Mutational analysis of a minibinder against a viral 2OG-Fe(II) oxygenase

The target was the 2OG-Fe(II) oxygenase of Ahtivirus sagseatwo: MSYFSYGGPSQPMDSFVHEIFCVPLFEFSCIVDEQQDIIKELEKPEYQVYEDRKDTLHQLPLFQNFSANVVTAVKNVWDKCGYIDIEPYVTAMWGNSIKDSGLHAHAHSNSFFSGVWYPANVPVQDDNGGCIKFMDPLASKYHIMPRLRGSNKLNSGEIVMRPKKGMMLIFPSWLEHMVIPLTNSDKPRYSVSFNIWMTGKLGNGPALNRLEF

The starting design was a 94-residue minibinder: MDKLEELVALYDKNPEDYGSAYNFLRALYELRKGDAEEAMKYVEEGIEKYGIYYDANQQLRKVRRNLKKYIEEGDEEALKEVERFLKRLFEPLI

The two are predicted to dock like this:
């Protein structure tokens, strides 16, 4: 914790920056024994069209070990957040395969945490094609936007993550994100995405609505 | 001490305070000394530290591409483009 020194007429002015809110993005490395069989599954044509995707991959034997790793990772995330009296479970899991497109900006309603896993090498491009991008939920930052000398924690409103094989990202479901379009990629970008809900109790004390799941 | 040297000395005291602007400034300084290889090292450090920020990632990778063309192919126009970009970031101060 940093404190401001008060500057009188003969003293230098000290200053500190307090970073008073954060948007958490958690990264894990995850490889499972079924890695190659999962990649082979994602090669099927049904993973190329979002509207046709099954969202129940977590119920298939092929994905059971990966799903257990997801739950373990989310438990670790919630421990870091200091959450008690809740336990995570996967409510939806789906795959994507894209070559010459992206995914529009979105978030995941009726979900607590969401994530994505990259089972194979991802054909990321030097211009960030194929990367996942996260947008600052405090959009007012873009209402007035000066030219910047460089990027830092104070002025950046967009975060890019360059996926690599085995990377798993976990984040609050309200965090808006997209996939920057691939341009003329020879190889598909495979991903497995998931949503997390809880069992247990919400709310503690008189000011918070109490719910149980 | 000229203005660029003064600015580098200031940034060197607390590099983390300036984000990727530090890496751009150091790259500019090394290019002024004729050391494109050292400038490239600062750009690559910038990608490692600040590439998570979208704008910095785009800018740093563009600078790296142009420096690579200069270092490997002798592309003088690529170098001039990098120098113009970097100078513009600091122009009121240098």
């Amino acid at each position: 914790m940093s404190y401001f020194s008060y500057g009188g007429p003969s003293q230098p002015m000290d200053s500190f920056v307090h970073e008073i809110f954060c948007v958490p993005l958690f990264e894990f490395s995850c490889i499972v024994d079924e890695q190659q069989d999962i990649i082979k599954e994602l090669e099927k044509p049904e993973y190329q069209v979002y509207e046709d995707r099954k969202d129940t991959l977590h119920q298939l034997p092929l994905f059971q070990n990966f799903s257990a790793n997801v739950v373990t990772a989310v438990k670790n995330v919630w421990d870091k957040c200091g959450y008690i009296d809740i336990e995570p479970y996967v409510t939806a899991m789906w795959g994507n395969s894209i070559k010459d497109s992206g995914l529009h900006a979105h978030a995941h309603s009726n979900s607590f945490f969401s994530g994505v896993w990259y089972p194979a090498n991802v054909p990321v491009q030097d211009d960030n094609g194929g990367c996942i991008k996260f947008m600052d939920p405090l959009a007012s930052k873009y209402h007035i936007m000066p030219r910047l000398r460089g990027s830092n924690k104070l002025n950046s409103g967009e975060i890019v993550m360059r996926p690599k094989k085995g990377m798993m990202l976990i984040f609050p479901s309200w965090l808006e994100h997209m996939v920057i379009p691939l341009t003329n990629s020879d190889k598909p970008r495979y991903s497995v995405s998931f949503n997390i809900w809880m069992t247990g109790k919400l709310g503690n004390g008189p000011a918070l609505n109490r719910l149980e799941f | 001490m000229d203005k660029l040297e003064e600015l580098v000395a200031l940034y060197d005291k607390n590099p983390e305070d300036y984000g990727s602007a530090y890496n751009f400034l150091r790259a500019l300084y090394e290019l002024r000394k004729g050391d494109a290889e050292e400038a490239m090292k600062y750009v690559e450090e910038g990608i490692e530290k600040y590439g998570i920020y979208y704008d910095a990632n785009q800018q740093l990778r563009k600078v790296r591409r142009n420096l690579k063309k200069y270092i490997e192919e002798g592309d003088e126009e690529a170098l001039k483009e990098v120098e113009r970009f970097l100078k513009r970031l600091f122009e009121p101060l240098i």

The site comprised target strand residues, notably N128, K133, E158 to M161 and I180, and loops carrying D126, R162 and the stretch from R147 to S156. Binder residues I52 and Y54 paired with the target backbone at V160 and E158, while Y53 lay against the loop beside them. The binder's helix 4 presented arginines to D126, and its helices 2 and 5 approached R149. All structures and outcomes described here were computed, and none was tested by experiment. Each round mutated the binder and was compared with the current lead, the best design up to that point.

Round 1. R65H reduced predicted binding. In helix 4, R65 had formed a salt bridge with target D126, and with histidine the complex could not be modelled reliably. Histidine is shorter and mostly neutral, so it probably could not replace that pairing. The starting design remained the current lead.

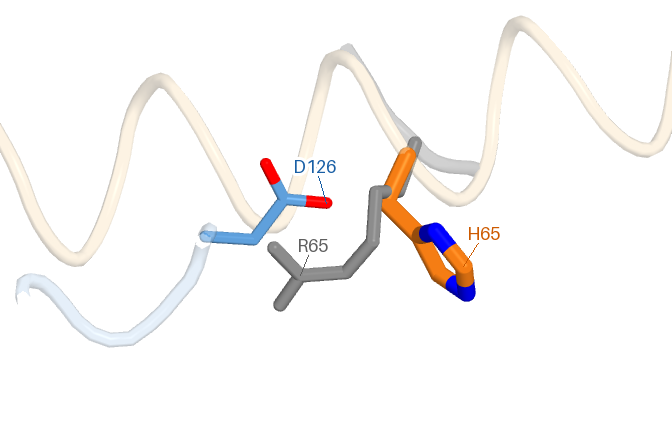
R65H beside target D126, with the old side chain in gray, the new one in orange and target residues in blue. Each close-up shows one of several predicted models, with close polar atoms joined by dashes; the discussion ignores those that don't recur across predictions.

Round 2. L93D was predicted to be advantageous and became the current lead. Near the binder's C-terminus, L93 had rested against target R149, whereas aspartate formed a salt bridge with it. Binder R61 also gained packing against target D126. A complementary charge apparently suited R149 better than nonpolar contact alone.

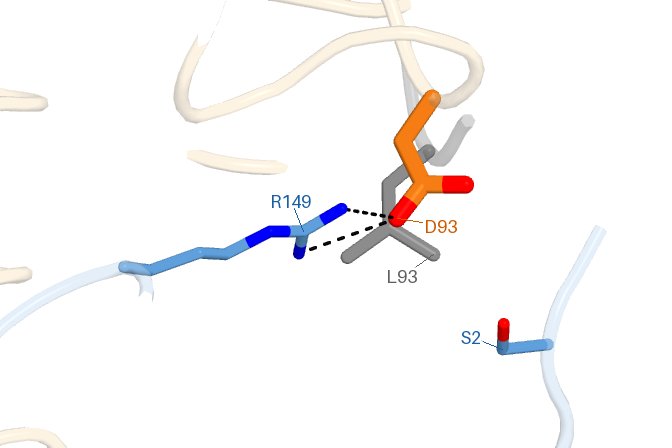
L93D with target S2 and R149.

Round 3. D17L left predicted binding unchanged. Both side chains at this loop position only grazed target N152, which may explain why removing the charge mattered little. Binder F90 and E91 gained backbone hydrogen bonds to the target's R149 loop, but without net benefit, and the mutation was not kept.

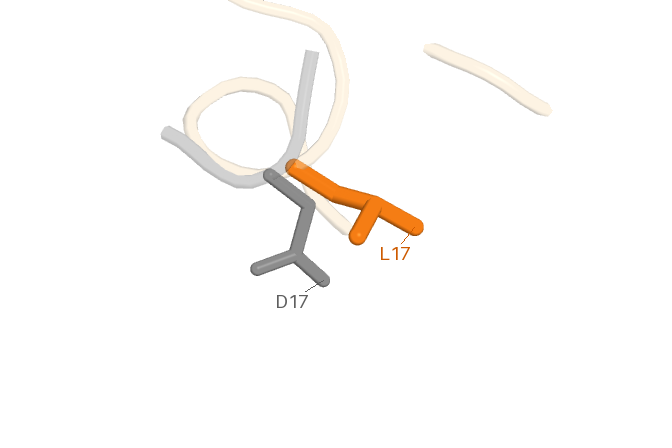
D17L, with no target residue near enough to be drawn.

Round 4. S20N was disfavored by the calculation and discarded. In helix 2, serine had hydrogen-bonded to the backbone of target S151 through both its side chain and its main chain. Asparagine kept a bond to S151 and touched G150, but the main-chain pairing disappeared, as did the packing of binder L89 on target R149. The larger residue probably held the backbones apart.

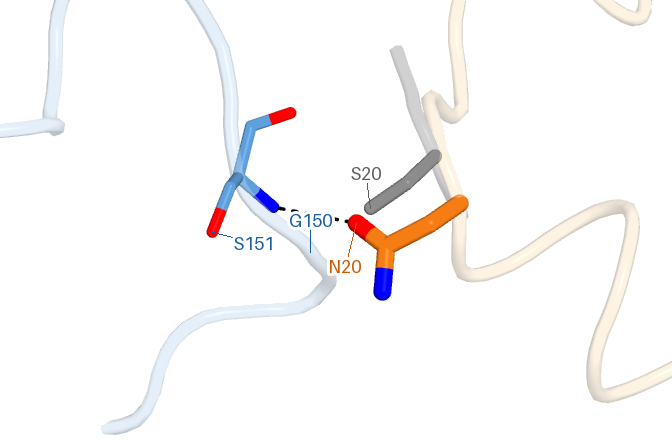
S20N with target G150 and S151.

Round 5. L89V was predicted to be tolerated. Like leucine, valine in helix 5 lay against target R149 and made a backbone hydrogen bond to it. It also added one to R147, as did binder E91. A smaller branched hydrophobic residue thus seemed sufficient, but it offered no advantage and L89 was retained.

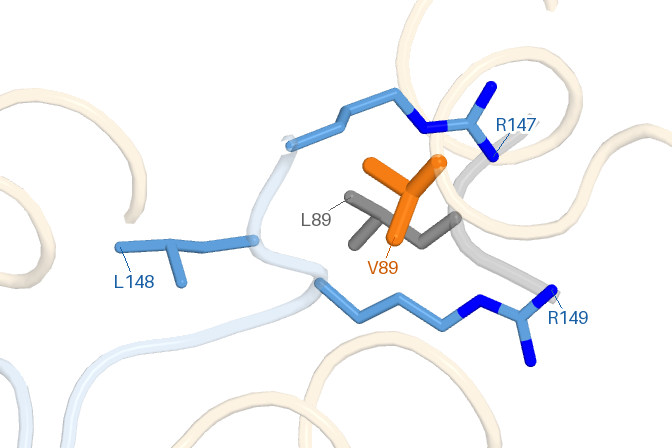
L89V with target R147, L148 and R149.

Round 6. Y53I was predicted to be severely damaging. From the loop before helix 4, tyrosine had spread across target S151, N152, K153, S156 and I159, and the isoleucine variant yielded no dependable binding arrangement. A compact, branched side chain presumably could not cover this surface as a flat ring did. The current lead stood.

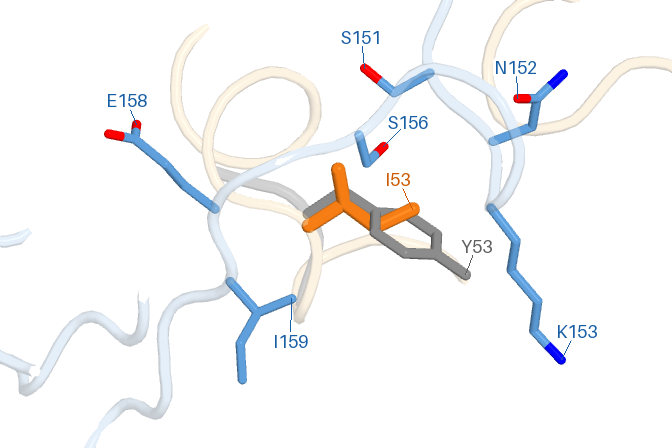
Y53I with target S151, N152, K153, S156, E158 and I159.

Round 7. With F24Q, predicted binding was reduced, and the mutation was dropped. In helix 2, F24 had only brushed target R149, and glutamine made no persistent contact. However, binder L89 and F90 lost their hold on R149, which a new backbone bond from E91 to target R147 did not offset. The phenylalanine may have acted indirectly, supporting helix 5 in its binding position.

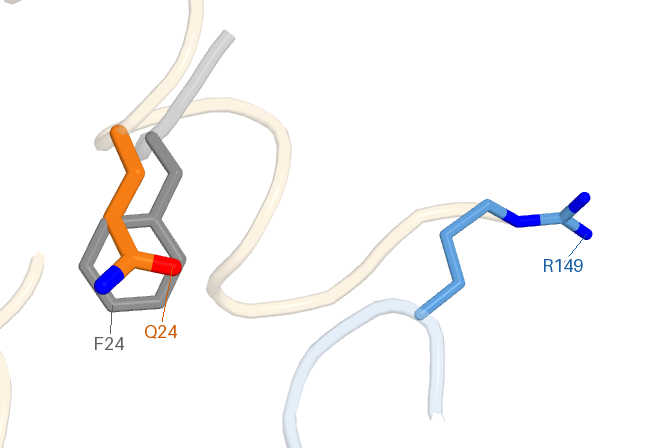
F24Q with target R149.

Round 8. Y53F+Q59K improved predicted binding, and both mutations joined L93D in the current lead. Phenylalanine preserved the contacts with target S151, N152, K153 and S156, though not I159, suggesting that the tyrosine hydroxyl was dispensable. Position 59, in helix 4, had no lasting target contact before or after. Elsewhere, binder Y54 reached target I159, F90 gained a backbone bond to R149, and D55 no longer lay near the like-charged E158, although L89 stopped packing on R149. Neither mutation was tested alone, so the gain could not be apportioned.

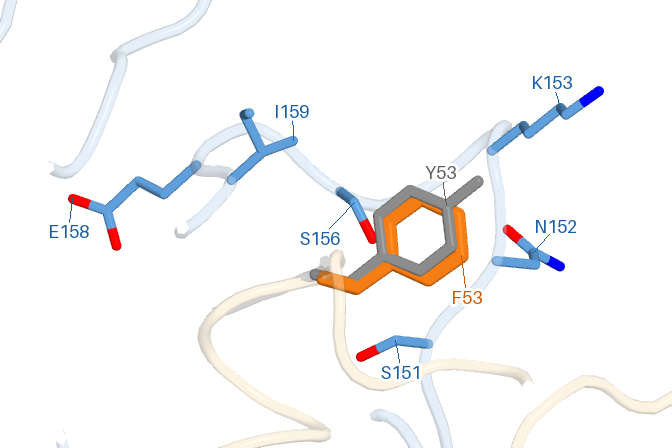
Y53F with target S151, N152, K153, S156, E158 and I159.

Round 9. The calculation strongly disfavored F53N+D93E, which was rejected. No trustworthy complex was obtained to compare with the packing of F53 on the target's S151 loop or the salt bridge from D93 to target R149. Glutamate conserved the charge while asparagine removed the ring, so position 53 was the likelier cause, in keeping with round 6. The longer acid may nevertheless have contributed.

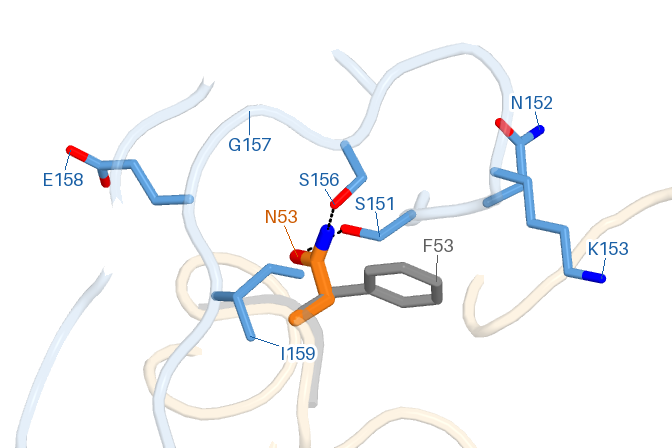
F53N with target S151, N152, K153, S156 and G157 to I159.

Round 10. R61H+E91F sharply reduced predicted binding and was not adopted. In helix 4, R61 had formed a salt bridge with target D126 and lain against R162 despite their shared charge, while E91, in the terminal loop, had only skimmed target R147 and R149. The variant could not be placed on the target with confidence. Loss of the salt bridge was a plausible cause, but so was replacing an acid with a bulky hydrophobic residue near the target's arginines.

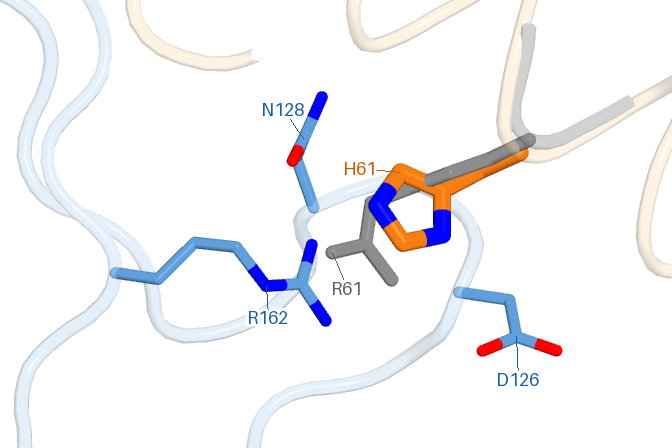
R61H with target D126, N128 and R162.

Round 11. R64H+L89A was predicted to be highly damaging, and the current lead was kept. Histidine in helix 4 lost the salt bridge from R64 to target D126, and that from binder R61 went too. Alanine made only marginal contact with target R147, and the backbone bonds from binder positions 89 and 90 to R149 disappeared. Both ends of the interface thus seemed to loosen, and the penalty could not be assigned to either mutation.

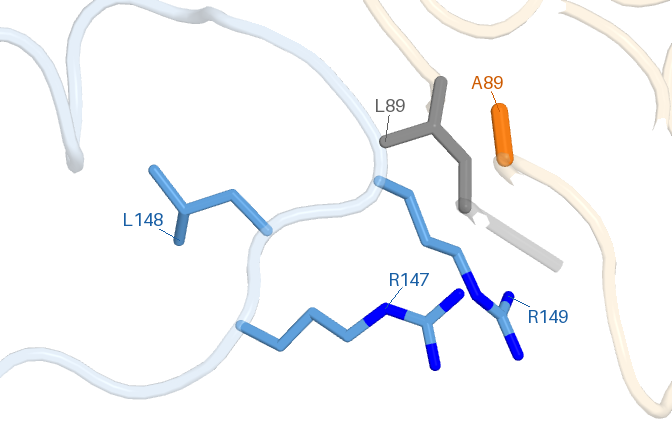
L89A with target R147, L148 and R149.

Round 12. N57S was favored by the calculation and was added to the current lead. In helix 4, serine preserved asparagine's hydrogen bond to target N128 while giving up its contact with V160. Binder Q58 gained a hydrogen bond to the backbone of target D127, although Y54 lost contact with I159. The smaller polar side chain may have let the helix settle more closely against the target.

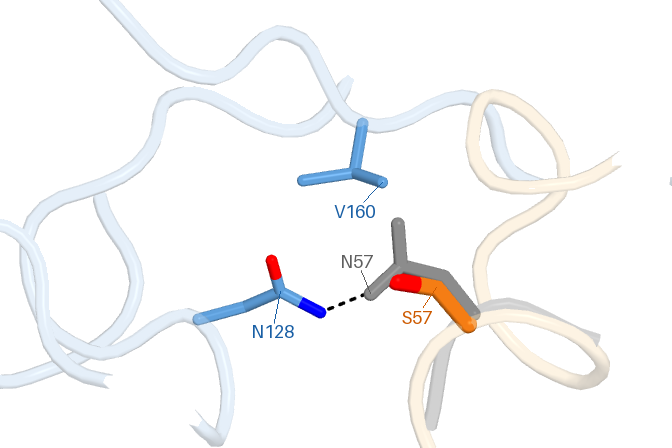
N57S with target N128 and V160.

Round 13. For L89D, predicted binding was reduced, and leucine stayed. Despite the nearby positive charges, aspartate scarcely reached target R147, and the backbone bond to R149 was lost. Binder F90 also released R149 and A56 lost its bond to target S151, although binder Y18 now touched R149. Considered with the valine and alanine variants, this suggested that position 89 needed some hydrophobic bulk to hold the local backbone in place.

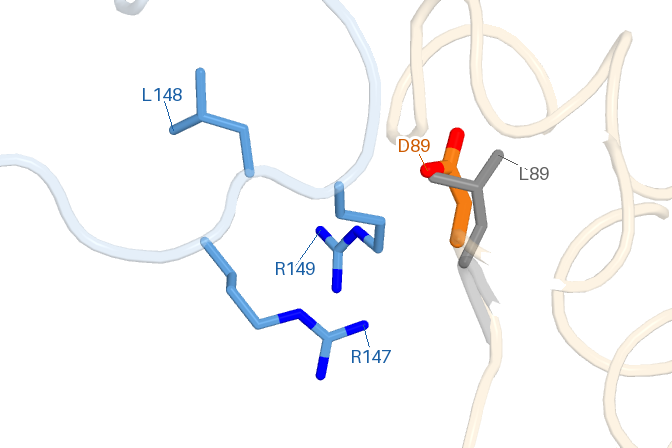
L89D with target R147, L148 and R149.

Round 14. L10K made no appreciable difference to predicted binding and was not carried forward. Neither leucine nor lysine at this helix 1 position engaged the target consistently, and no other contacts changed, as might be expected away from the interface.

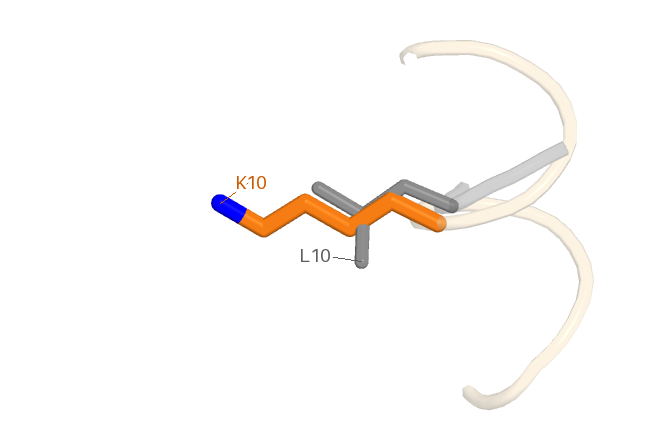
L10K, with no target residue within drawing range.

Round 15. F53Y+Y54H was strongly disfavored by the calculation and set aside. Tyrosine at 53 kept the contacts of phenylalanine, which by then again included target I159. At the start of helix 4, H54 retained contact with target K133, E158 and V160 and gained a hydrogen bond to N128, but no longer reached I180. Binder Q58 lost its own bond to N128, and R61 and R64 lost their salt bridges to target D126. Since earlier leads had carried Y53, the smaller, more polar ring at 54 was the likelier cause, though it was not tested alone.

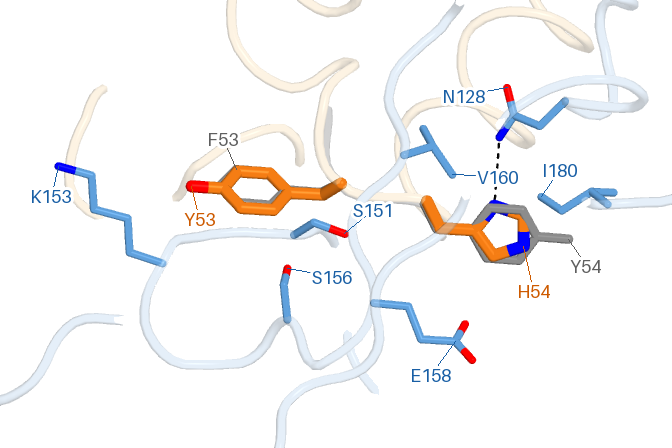
F53Y+Y54H with target N128, S151, K153, S156, E158, V160 and I180.

The best design was therefore that of round 12, carrying Y53F+N57S+Q59K+L93D. Its predicted binding was greatly improved over the start, and its interface was modelled with confidence.

Its sequence was: MDKLEELVALYDKNPEDYGSAYNFLRALYELRKGDAEEAMKYVEEGIEKYGIFYDASQKLRKVRRNLKKYIEEGDEEALKEVERFLKRLFEPDI

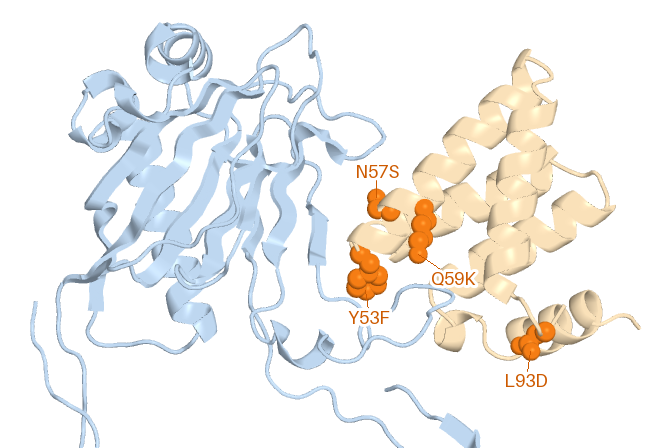
The final complex, with the target in pale blue, the binder in pale orange and side chains differing from the start as orange spheres.

Overall, the predictions favored a binder that paired its backbone with the target's E158 to V160 strand through I52 and Y54. They preferred an aromatic ring at binder position 53 against the S151 loop and, less certainly, tyrosine at 54 reaching I180. Small polar residues suited the close approaches, with S20 at target S151 and S57 at target N128. Charge was best matched by arginines at binder positions 61, 64 and 65 around target D126, and by aspartate at 93 facing target R149. The backbone of binder residues 89 to 91 also engaged R149, apparently supported by F24 and by leucine or valine at 89.

The changes to avoid, according to the calculation, were removing the ring at 53, enlarging S20 to asparagine, making 24 polar or 89 acidic, and replacing the arginines around D126 with histidine, although only R65H was tested in isolation. An acid near the target's arginines was favored where it could form a salt bridge, and disfavored where it replaced a hydrophobic residue that seemed to support the interface.